Biochemist: One acidic residue stands out at this site, a glutamate in a loop near the target's C-terminal end, with mostly greasy or small neighbours. The target is an EfeO-type cupredoxin-like domain-containing protein from a Chitinophagaceae bacterium, and the binder is a nanobody. Both chains are numbered sequentially from their first residue, so the nanobody positions follow no antibody scheme.
Target sequence: MITRFSASKGILCTLLTALTFFTACEKSNPSNPAQGGQLPTRYVTIRDTAIIPSVLTIAVGNSITFLNQSASVKSVVSDDSTTILTGPIAPGASFFYKKDTTGTFGYRCLEDPLLRGTIIINP
Starting nanobody: QVQLQESGGGLVQAGGSLKLSCTASGLTSSLKMMGWFRQIARKKREFVASIYTVNDQTNYLDSVKGRFIISRDDAKNTLYLQMNSLKPEDTAVYYCAASSEIRVIWKVESYDYWGQGTQVTVSS

In silico complex, binder last:
Amino acid sequence: MITRFSASKGILCTLLTALTFFTACEKSNPSNPAQGGQLPTRYVTIRDTAIIPSVLTIAVGNSITFLNQSASVKSVVSDDSTTILTGPIAPGASFFYKKDTTGTFGYRCLEDPLLRGTIIINP
Amino acid sequence: QVQLQESGGGLVQAGGSLKLSCTASGLTSSLKMMGWFRQIARKKREFVASIYTVNDQTNYLDSVKGRFIISRDDAKNTLYLQMNSLKPEDTAVYYCAASSEIRVIWKVESYDYWGQGTQVTVSS
Repeated sequence: MITRFSASKGILCTLLTALTFFTACEKSNPSNPAQGGQLPTRYVTIRDTAIIPSVLTIAVGNSITFLNQSASVKSVVSDDSTTILTGPIAPGASFFYKKDTTGTFGYRCLEDPLLRGTIIINP
Repeated sequence: QVQLQESGGGLVQAGGSLKLSCTASGLTSSLKMMGWFRQIARKKREFVASIYTVNDQTNYLDSVKGRFIISRDDAKNTLYLQMNSLKPEDTAVYYCAASSEIRVIWKVESYDYWGQGTQVTVSS
């Protein structure tokens, strides 16, 4: 029993199947990497000594990515303890944040409370 | 004014499973995070898993991730730790812990309330 390719016969078919290979470009991509397609995301970068930008203003419906570019774990918690609550973000990792809420939310890093910022979400 | 009581510990062979329970009583509506710690003989308590009560977001020690599952039943005021694929190095006294504030989850000092502990022994 030979599990050989039918490549020899398939070569003539490959000329024909090369024209049909475009159907193999299935767009059954599992998840759209942009949650909600074209939704913009803004970055909040956490460094060892600073958060950049320290004030971020976005419209409701937009997303924020917290990127930890510091040497240690950082957890972001808003002053109200509920609106922003990332849990631990490993060095080099990020946390995707999106809420349908509006307001001004101060936040801090639990591990280094001098690392703080503000997110303003406009209607 | 929150009391925690663990149960469900015991002896199990490597590869086996146990489910720990922690029943909370008192002012349990004030709790904002809960977790499990373990203490291997003569060592400091180490973080195992935590859960935030507001949204049930969980966090795990890397060495137990994928094997242990923390969960809550709010109606029963009970915290659970499902421990699967147990290894001899998981042998420890397991403690339930809780805090009325959001604090650094892996620090013992972050937790206001503690149970008495339940022994888990994993034989090879």
That glutamate is E111. What surrounds it, and how does the nanobody meet it?

Structural biologist: First, a caution: the structures and binding effects discussed here are all computed, and none is measured. In the model, the nanobody's CDR3 covers the target's V73, V77, P88, L110 and E111. Its CDR2 sits over a loop containing the target's T82, L85, T86 and G87. CDR3 contributes I102, V104, I105 and W106, and CDR2 contributes Y52, V54 and Q57.

Biochemist: Start with the CDR3 residue nearest that glutamate and proline. W106 lies against the target's V73, P88 and E111. Trial 1 makes the edit W106->Y, one aromatic for another, smaller and with a hydroxyl. What happens?

Structural biologist: The predicted effect is positive, so Y106 is carried forward. The tyrosine still rests against V73 and P88, but it now meets E111 through a hydrogen bond. The likely reason is that its polar hydroxyl suits a charged glutamate better than tryptophan's broad surface does. The pose also moves, so the hydrogen bond may not be the whole story.

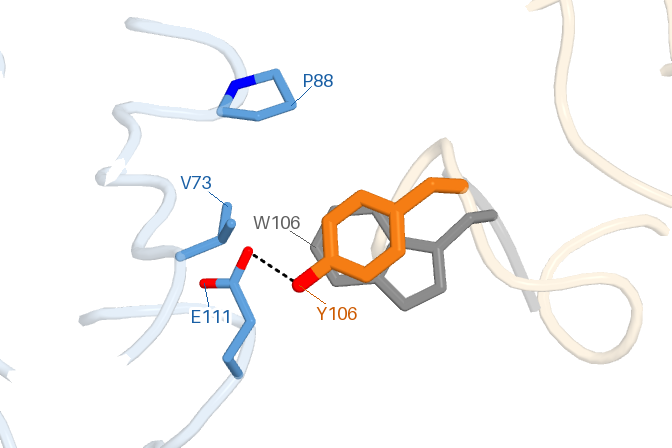
Close-up of W106Y, with the old side chain in gray, the new one in orange and the target's V73, P88 and E111 in blue. These views use one predicted model apiece and draw its polar contacts as dashes; a bond that most other predictions lack is treated as absent in the text.

Biochemist: Trial 2 turns to CDR2 with Q57->D. In the best design so far, the Q57 side chain hydrogen-bonds to the backbone of the target's L85 and T86. Aspartate is shorter and negatively charged. How does it do?

Structural biologist: There is essentially no predicted effect, and Q57 stays. D57 loses both hydrogen bonds and makes no lasting contact with the target, while the pose shifts. One would expect that loss to cost something. The listed contacts don't show what makes up for it.

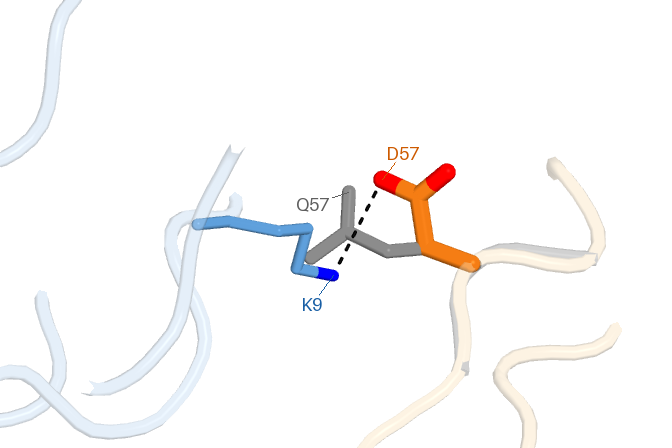
Close-up of Q57D, with the old binder laid onto the new pose and the target's K9 drawn.

Biochemist: Trial 3 is Y52->S, also in CDR2. Y52 lies across the target's L85 and G87. Serine keeps a hydroxyl but gives up the ring.

Structural biologist: The predicted effect is strongly negative, and Y52 is kept. S52 only grazes L85 and no longer reaches G87, and the pose moves. The probable cause is the missing aromatic surface, which a small polar side chain cannot replace.

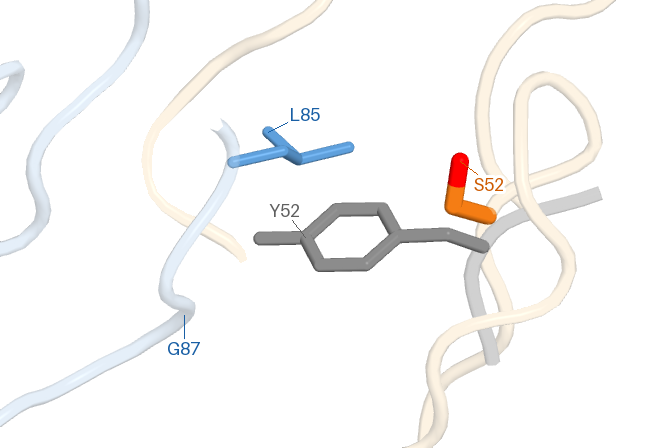
Close-up of Y52S, with the target's L85 and G87 drawn.

Biochemist: Back to CDR3 for trial 4, V104->H. V104 sits against the target's L110 and E111. Histidine is larger and polar, and there is an acid nearby. Does that pairing help?

Structural biologist: No, the predicted effect is strongly negative, and V104 remains. The model gives no reliable placement for this variant, so its contacts can't be read. A fair inference is that a polar ring is a poor substitute for a greasy side chain beside L110.

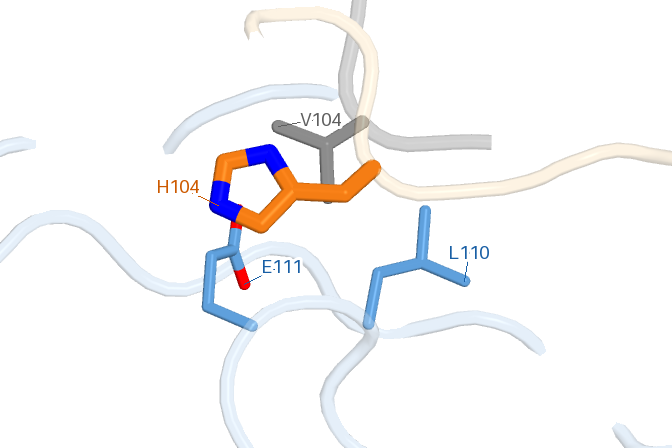
Close-up of V104H, with the target's L110 and E111 drawn.

Biochemist: Trial 5 is V54->W in CDR2. V54 rests on the target's T82, and tryptophan offers far more surface.

Structural biologist: This edit's predicted effect is strongly negative too, so V54 stays. W54 keeps T82 and adds L85, yet elsewhere the binder's I102 loses its contact with the target's V77. Perhaps the bulk of tryptophan is more than this spot accommodates, so that local gains come at the expense of CDR3.

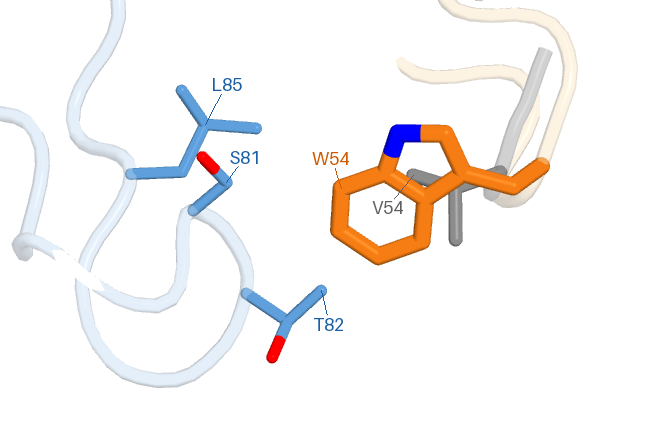
Close-up of V54W, with the old binder laid onto the new pose and the target's S81, T82 and L85 drawn.

Biochemist: Trial 6 goes to I105, the CDR3 residue that sits on the target's P88. The edit is I105->Y. Prolines often pair well with aromatic rings, and this ring would have Y106 as its neighbour.

Structural biologist: The predicted effect is strongly negative, and I105 is retained. Y105 does hold on to P88. However, the pose shifts and Y106 loses all its listed contacts: V73, P88 and the hydrogen bond to E111. The binder's I102 gains contact with the target's L85 and a hydrogen bond from its own backbone to R108, which evidently isn't enough. The larger ring probably crowds out its neighbour.

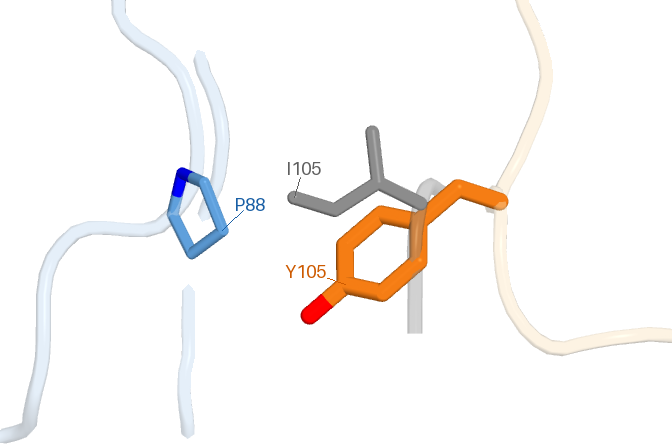
Close-up of I105Y, with the target's P88 drawn.

Biochemist: Trial 7 returns to position 104 with V104->I, which adds a single carbon and no polarity. The valine there touches L110 and E111 on the target.

Structural biologist: The predicted effect is positive, and I104 joins Y106 in the best design so far. The new side chain meets the same two target residues. Since the partners are unchanged, the likeliest gain is a little more greasy surface against L110.

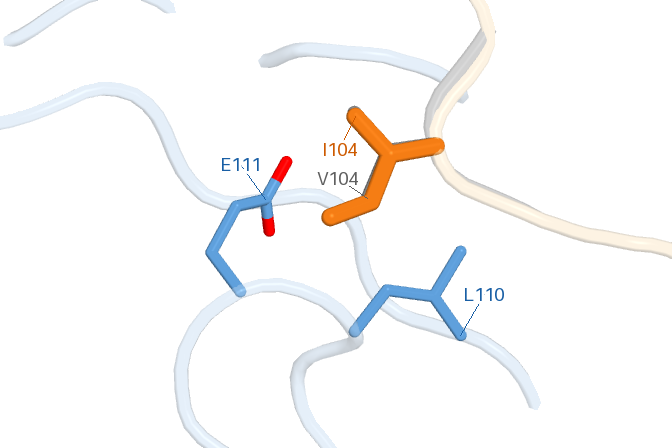
Close-up of V104I, with the old binder laid onto the new pose and the target's L110 and E111 drawn.

Biochemist: Next door is R103, which makes only slight contact with the target's L110. Trial 8 is R103->F, trading a positive charge for an aromatic ring near a leucine.

Structural biologist: The predicted effect is negative, so R103 stays. F103 makes the same slight contact with L110 as the arginine does, and the pose moves. The ring finds no new partner. Losing the positive charge may matter, but no listed contact shows it.

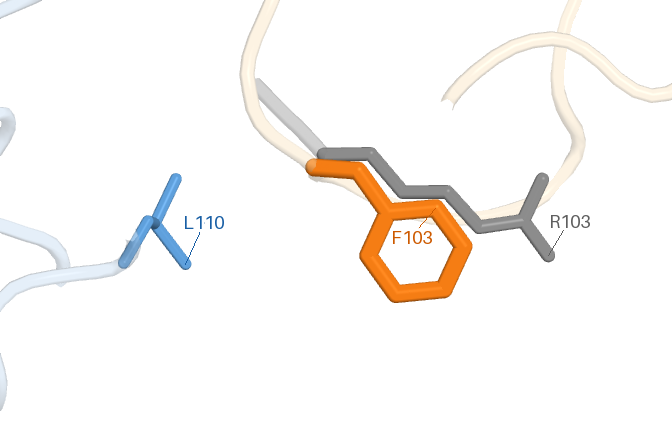
Close-up of R103F, with the target's L110 drawn.

Biochemist: Trial 9 tests the same position with the charge kept: R103->K.

Structural biologist: The predicted effect is neutral, and R103 is kept. K103 also just brushes L110. Together with the phenylalanine result, this fits a mild preference for a positive charge here, though two variants are thin evidence.

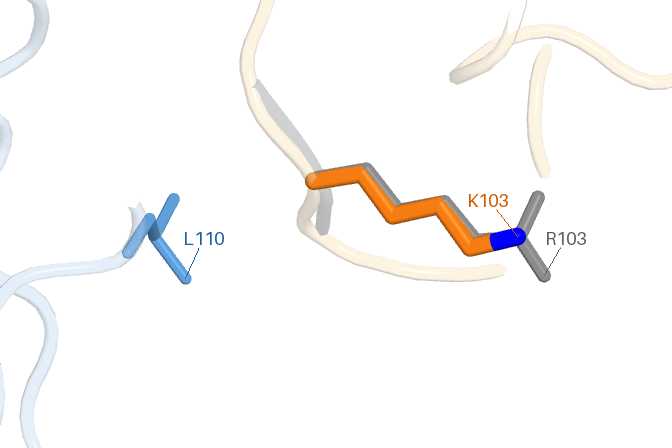
Close-up of R103K, with the target's L110 drawn.

Biochemist: Trial 10 moves to N55 in CDR2, which has only a light touch on the target's L85. The edit is N55->Y, which brings both a ring and a hydroxyl.

Structural biologist: Here the predicted effect is negative, and N55 remains. That is despite new contacts: Y55 hydrogen-bonds to the backbone of the target's T82, and it both hydrogen-bonds to and lies against the target's K99. In exchange, the pose shifts and Q57 loses its hydrogen bond to the backbone of L85. Perhaps the larger side chain disturbs a neighbour that was better placed before.

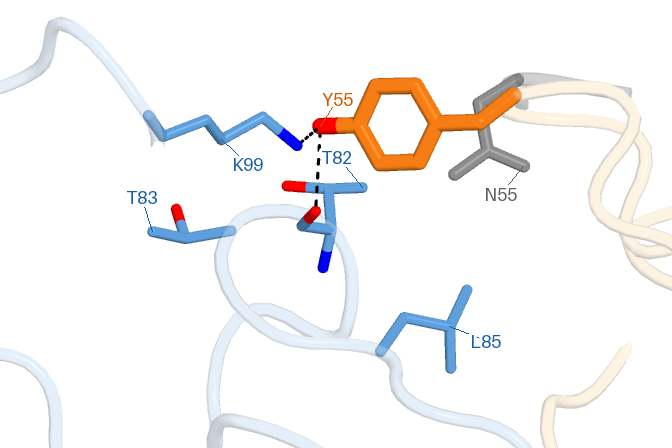
Close-up of N55Y, with the target's T82, T83, L85 and K99 drawn.

Biochemist: Trial 11 is I105->P, which puts a proline against the target's own P88. It is compact and still nonpolar.

Structural biologist: The predicted effect is strongly negative, and I105 stays. P105 keeps its contact with P88, and Q57 even gains one with the side of T86, but the pose moves. The contacts don't explain so large a loss. Being small and nonpolar is evidently not sufficient at this position.

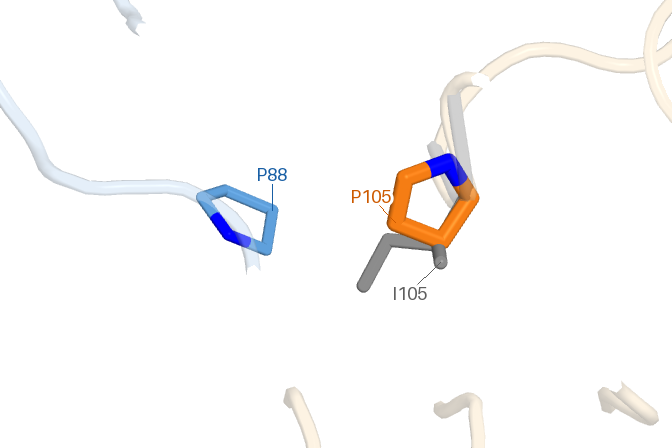
Close-up of I105P, with the target's P88 drawn.

Biochemist: Trial 12 is D56->Q in CDR2. D56 has no lasting contact with the target, so this edit mainly removes a negative charge.

Structural biologist: It produces no real predicted change, and D56 is kept. Q56 makes no lasting contact either, which fits a position that contributes little directly.

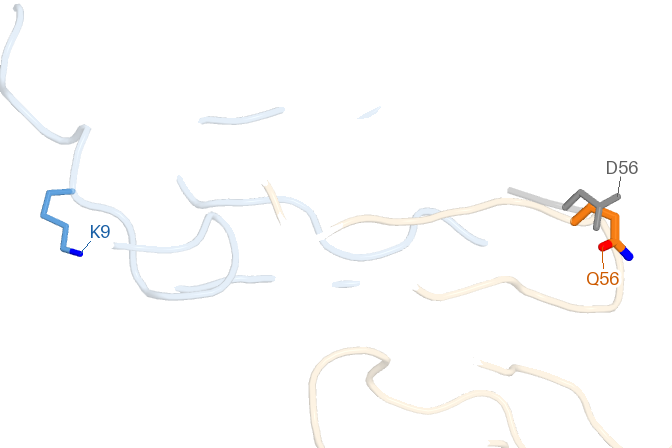
Close-up of D56Q, with the target's K9 drawn.

Biochemist: Trial 13 revisits position 55 with N55->D, nearly the same size but negatively charged.

Structural biologist: The predicted effect is negative, so N55 stays again. D55 loses the light touch on L85, and nearby Q57 loses its hydrogen bond to the backbone of T86. With the size almost unchanged, the added charge is the probable culprit.

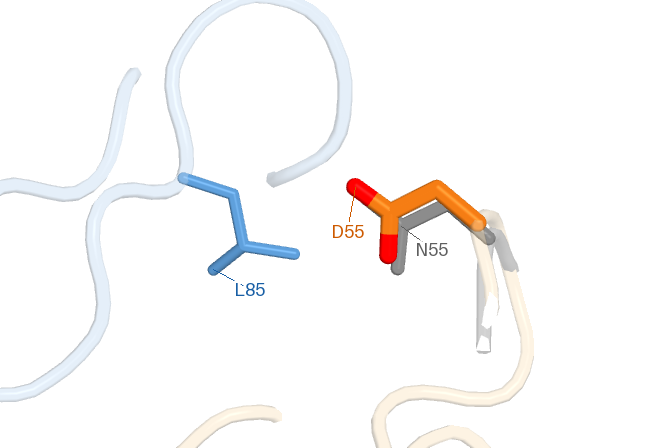
Close-up of N55D, with the target's L85 drawn.

Biochemist: Trial 14 is T58->F, further along CDR2. T58 only skims the target's A7 and S8. Can a large ring find more to hold?

Structural biologist: The predicted effect is flat, and T58 is retained. F58 has no lasting contact with the target. Around it, the changes run both ways: N55 gains a hydrogen bond to the backbone of L85, while Q57 loses its own bond there and I102 loses V77. Those shifts may roughly cancel.

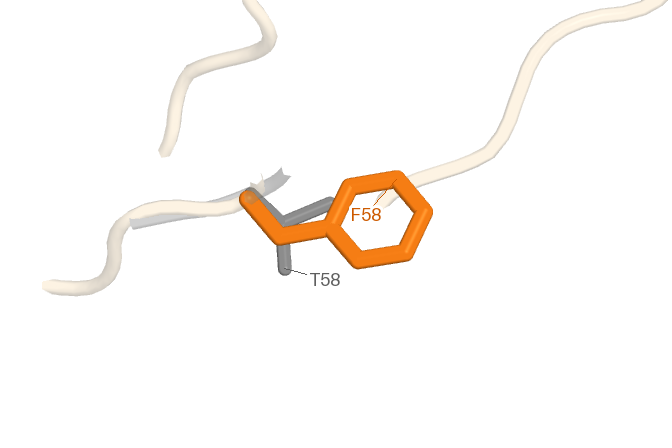
Close-up of T58F, with the old binder laid onto the new pose and no target residue near enough to be drawn.

Biochemist: Trial 15 comes back to the residue on P88 with I105->V, a trim of one carbon that keeps the branched, greasy character.

Structural biologist: The predicted effect is positive, and V105 is carried forward with Y106 and I104. V105 still rests on P88, with no other listed contact changed. A slightly slimmer side chain may simply fit better, in keeping with the poor result for bulky tyrosine. Size alone doesn't account for proline, so the branched aliphatic shape may matter as well.

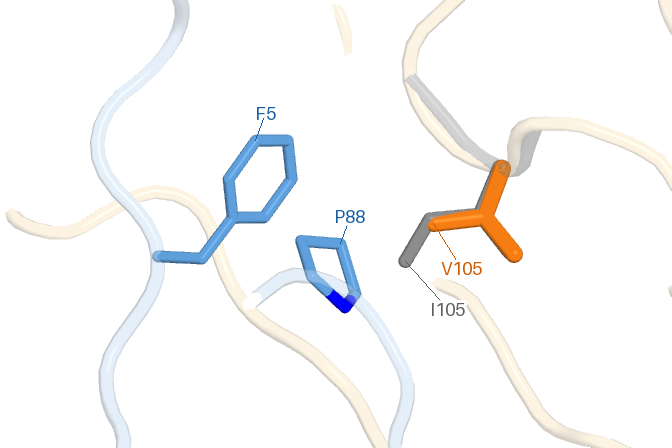
Close-up of I105V, with the target's F5 and P88 drawn.

Biochemist: Trial 16 tries N55->R, a long side chain with a positive charge.

Structural biologist: The predicted effect is negative, and N55 holds its place. R55 gains a hydrogen bond to the backbone of the target's T82, and no listed contact beyond this position is lost. The contacts therefore don't explain the decline. As with tyrosine, an added hydrogen bond here doesn't bring a better prediction.

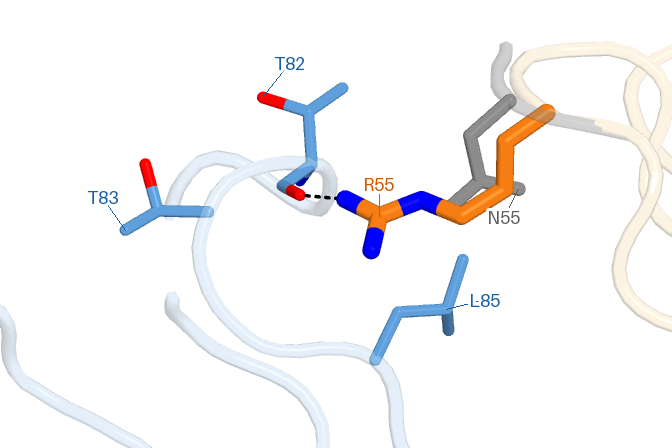
Close-up of N55R, with the target's T82, T83 and L85 drawn.

Biochemist: Trial 17 goes back to Y52 with Y52->L. Leucine is greasy and reasonably large, but it isn't aromatic.

Structural biologist: The predicted effect is strongly negative, and Y52 stays. L52 keeps L85 but loses G87, and Q57 loses its hydrogen bond to the backbone of T86. Serine and leucine both fail to stand in for tyrosine, which suggests that the broad aromatic ring is what counts.

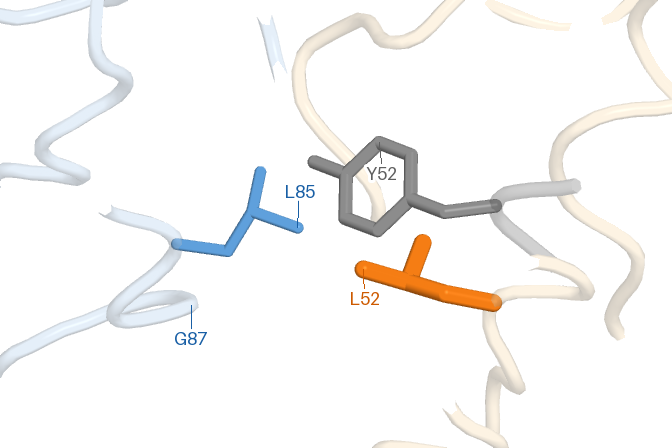
Close-up of Y52L, with the target's L85 and G87 drawn.

Biochemist: Which design stands at the end, and what does its interface look like?

Structural biologist: The overall best is the one from trial 15, which carries W106->Y, V104->I and I105->V.
Final nanobody: QVQLQESGGGLVQAGGSLKLSCTASGLTSSLKMMGWFRQIARKKREFVASIYTVNDQTNYLDSVKGRFIISRDDAKNTLYLQMNSLKPEDTAVYYCAASSEIRIVYKVESYDYWGQGTQVTVSS
Its predicted effect relative to the start is strongly positive, and its modelled interface is confident. In CDR3, Y106 touches the target's F5, V73 and P88 and hydrogen-bonds to E111. I104 covers L110 and E111, V105 sits on P88, and I102 on V77. In CDR2, Y52 and V54 keep their places, Q57 hydrogen-bonds to the backbone of L85 and T86, and N59 meets P88. The framework takes part too: F47, L61, D62 and K65 reach the target's N-terminal stretch, from T3 to S6. No edit tests those framework positions.

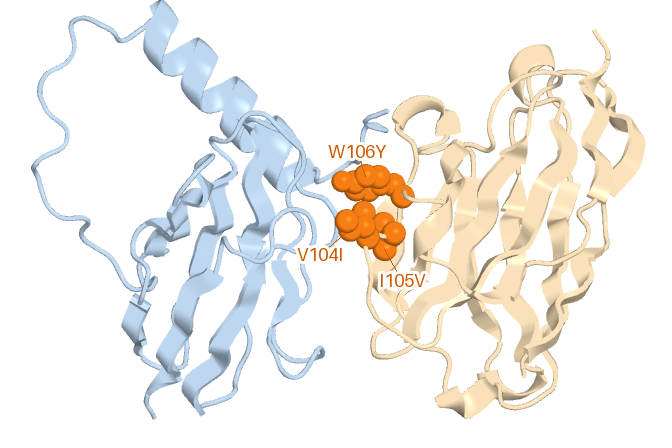
The whole final complex, with the target in pale blue, the binder in pale orange and the side chains that differ from the start as orange spheres.

Biochemist: So what does this target want from a binder?

Structural biologist: The predictions favor a snug, greasy CDR3 with one well-placed polar group. At 106, they favor tyrosine over tryptophan, an aromatic that can also hydrogen-bond to E111. At 104, they favor an aliphatic side chain against L110, isoleucine over valine, and disfavor histidine. At 105, a compact branched aliphatic suits P88, with valine ahead of isoleucine, while tyrosine and proline are both costly.

In CDR2, position 52 calls for tyrosine over the target's L85 and G87. Position 54 does better with valine than with tryptophan. Position 55 is best left as asparagine, since tyrosine, aspartate and arginine all lower the prediction, two of them despite new hydrogen bonds.

Biochemist: And where is there freedom?

Structural biologist: D56->Q, T58->F and R103->K change little, though R103->F is unfavorable. Q57->D is also neutral, so the glutamine's hydrogen bonds look less essential than they appear. The broader caution is to avoid judging an edit by its new contacts alone. Bulk at 54 or 105 keeps its local contact while neighbouring residues lose theirs, and the predictions favor edits that leave those neighbours in place.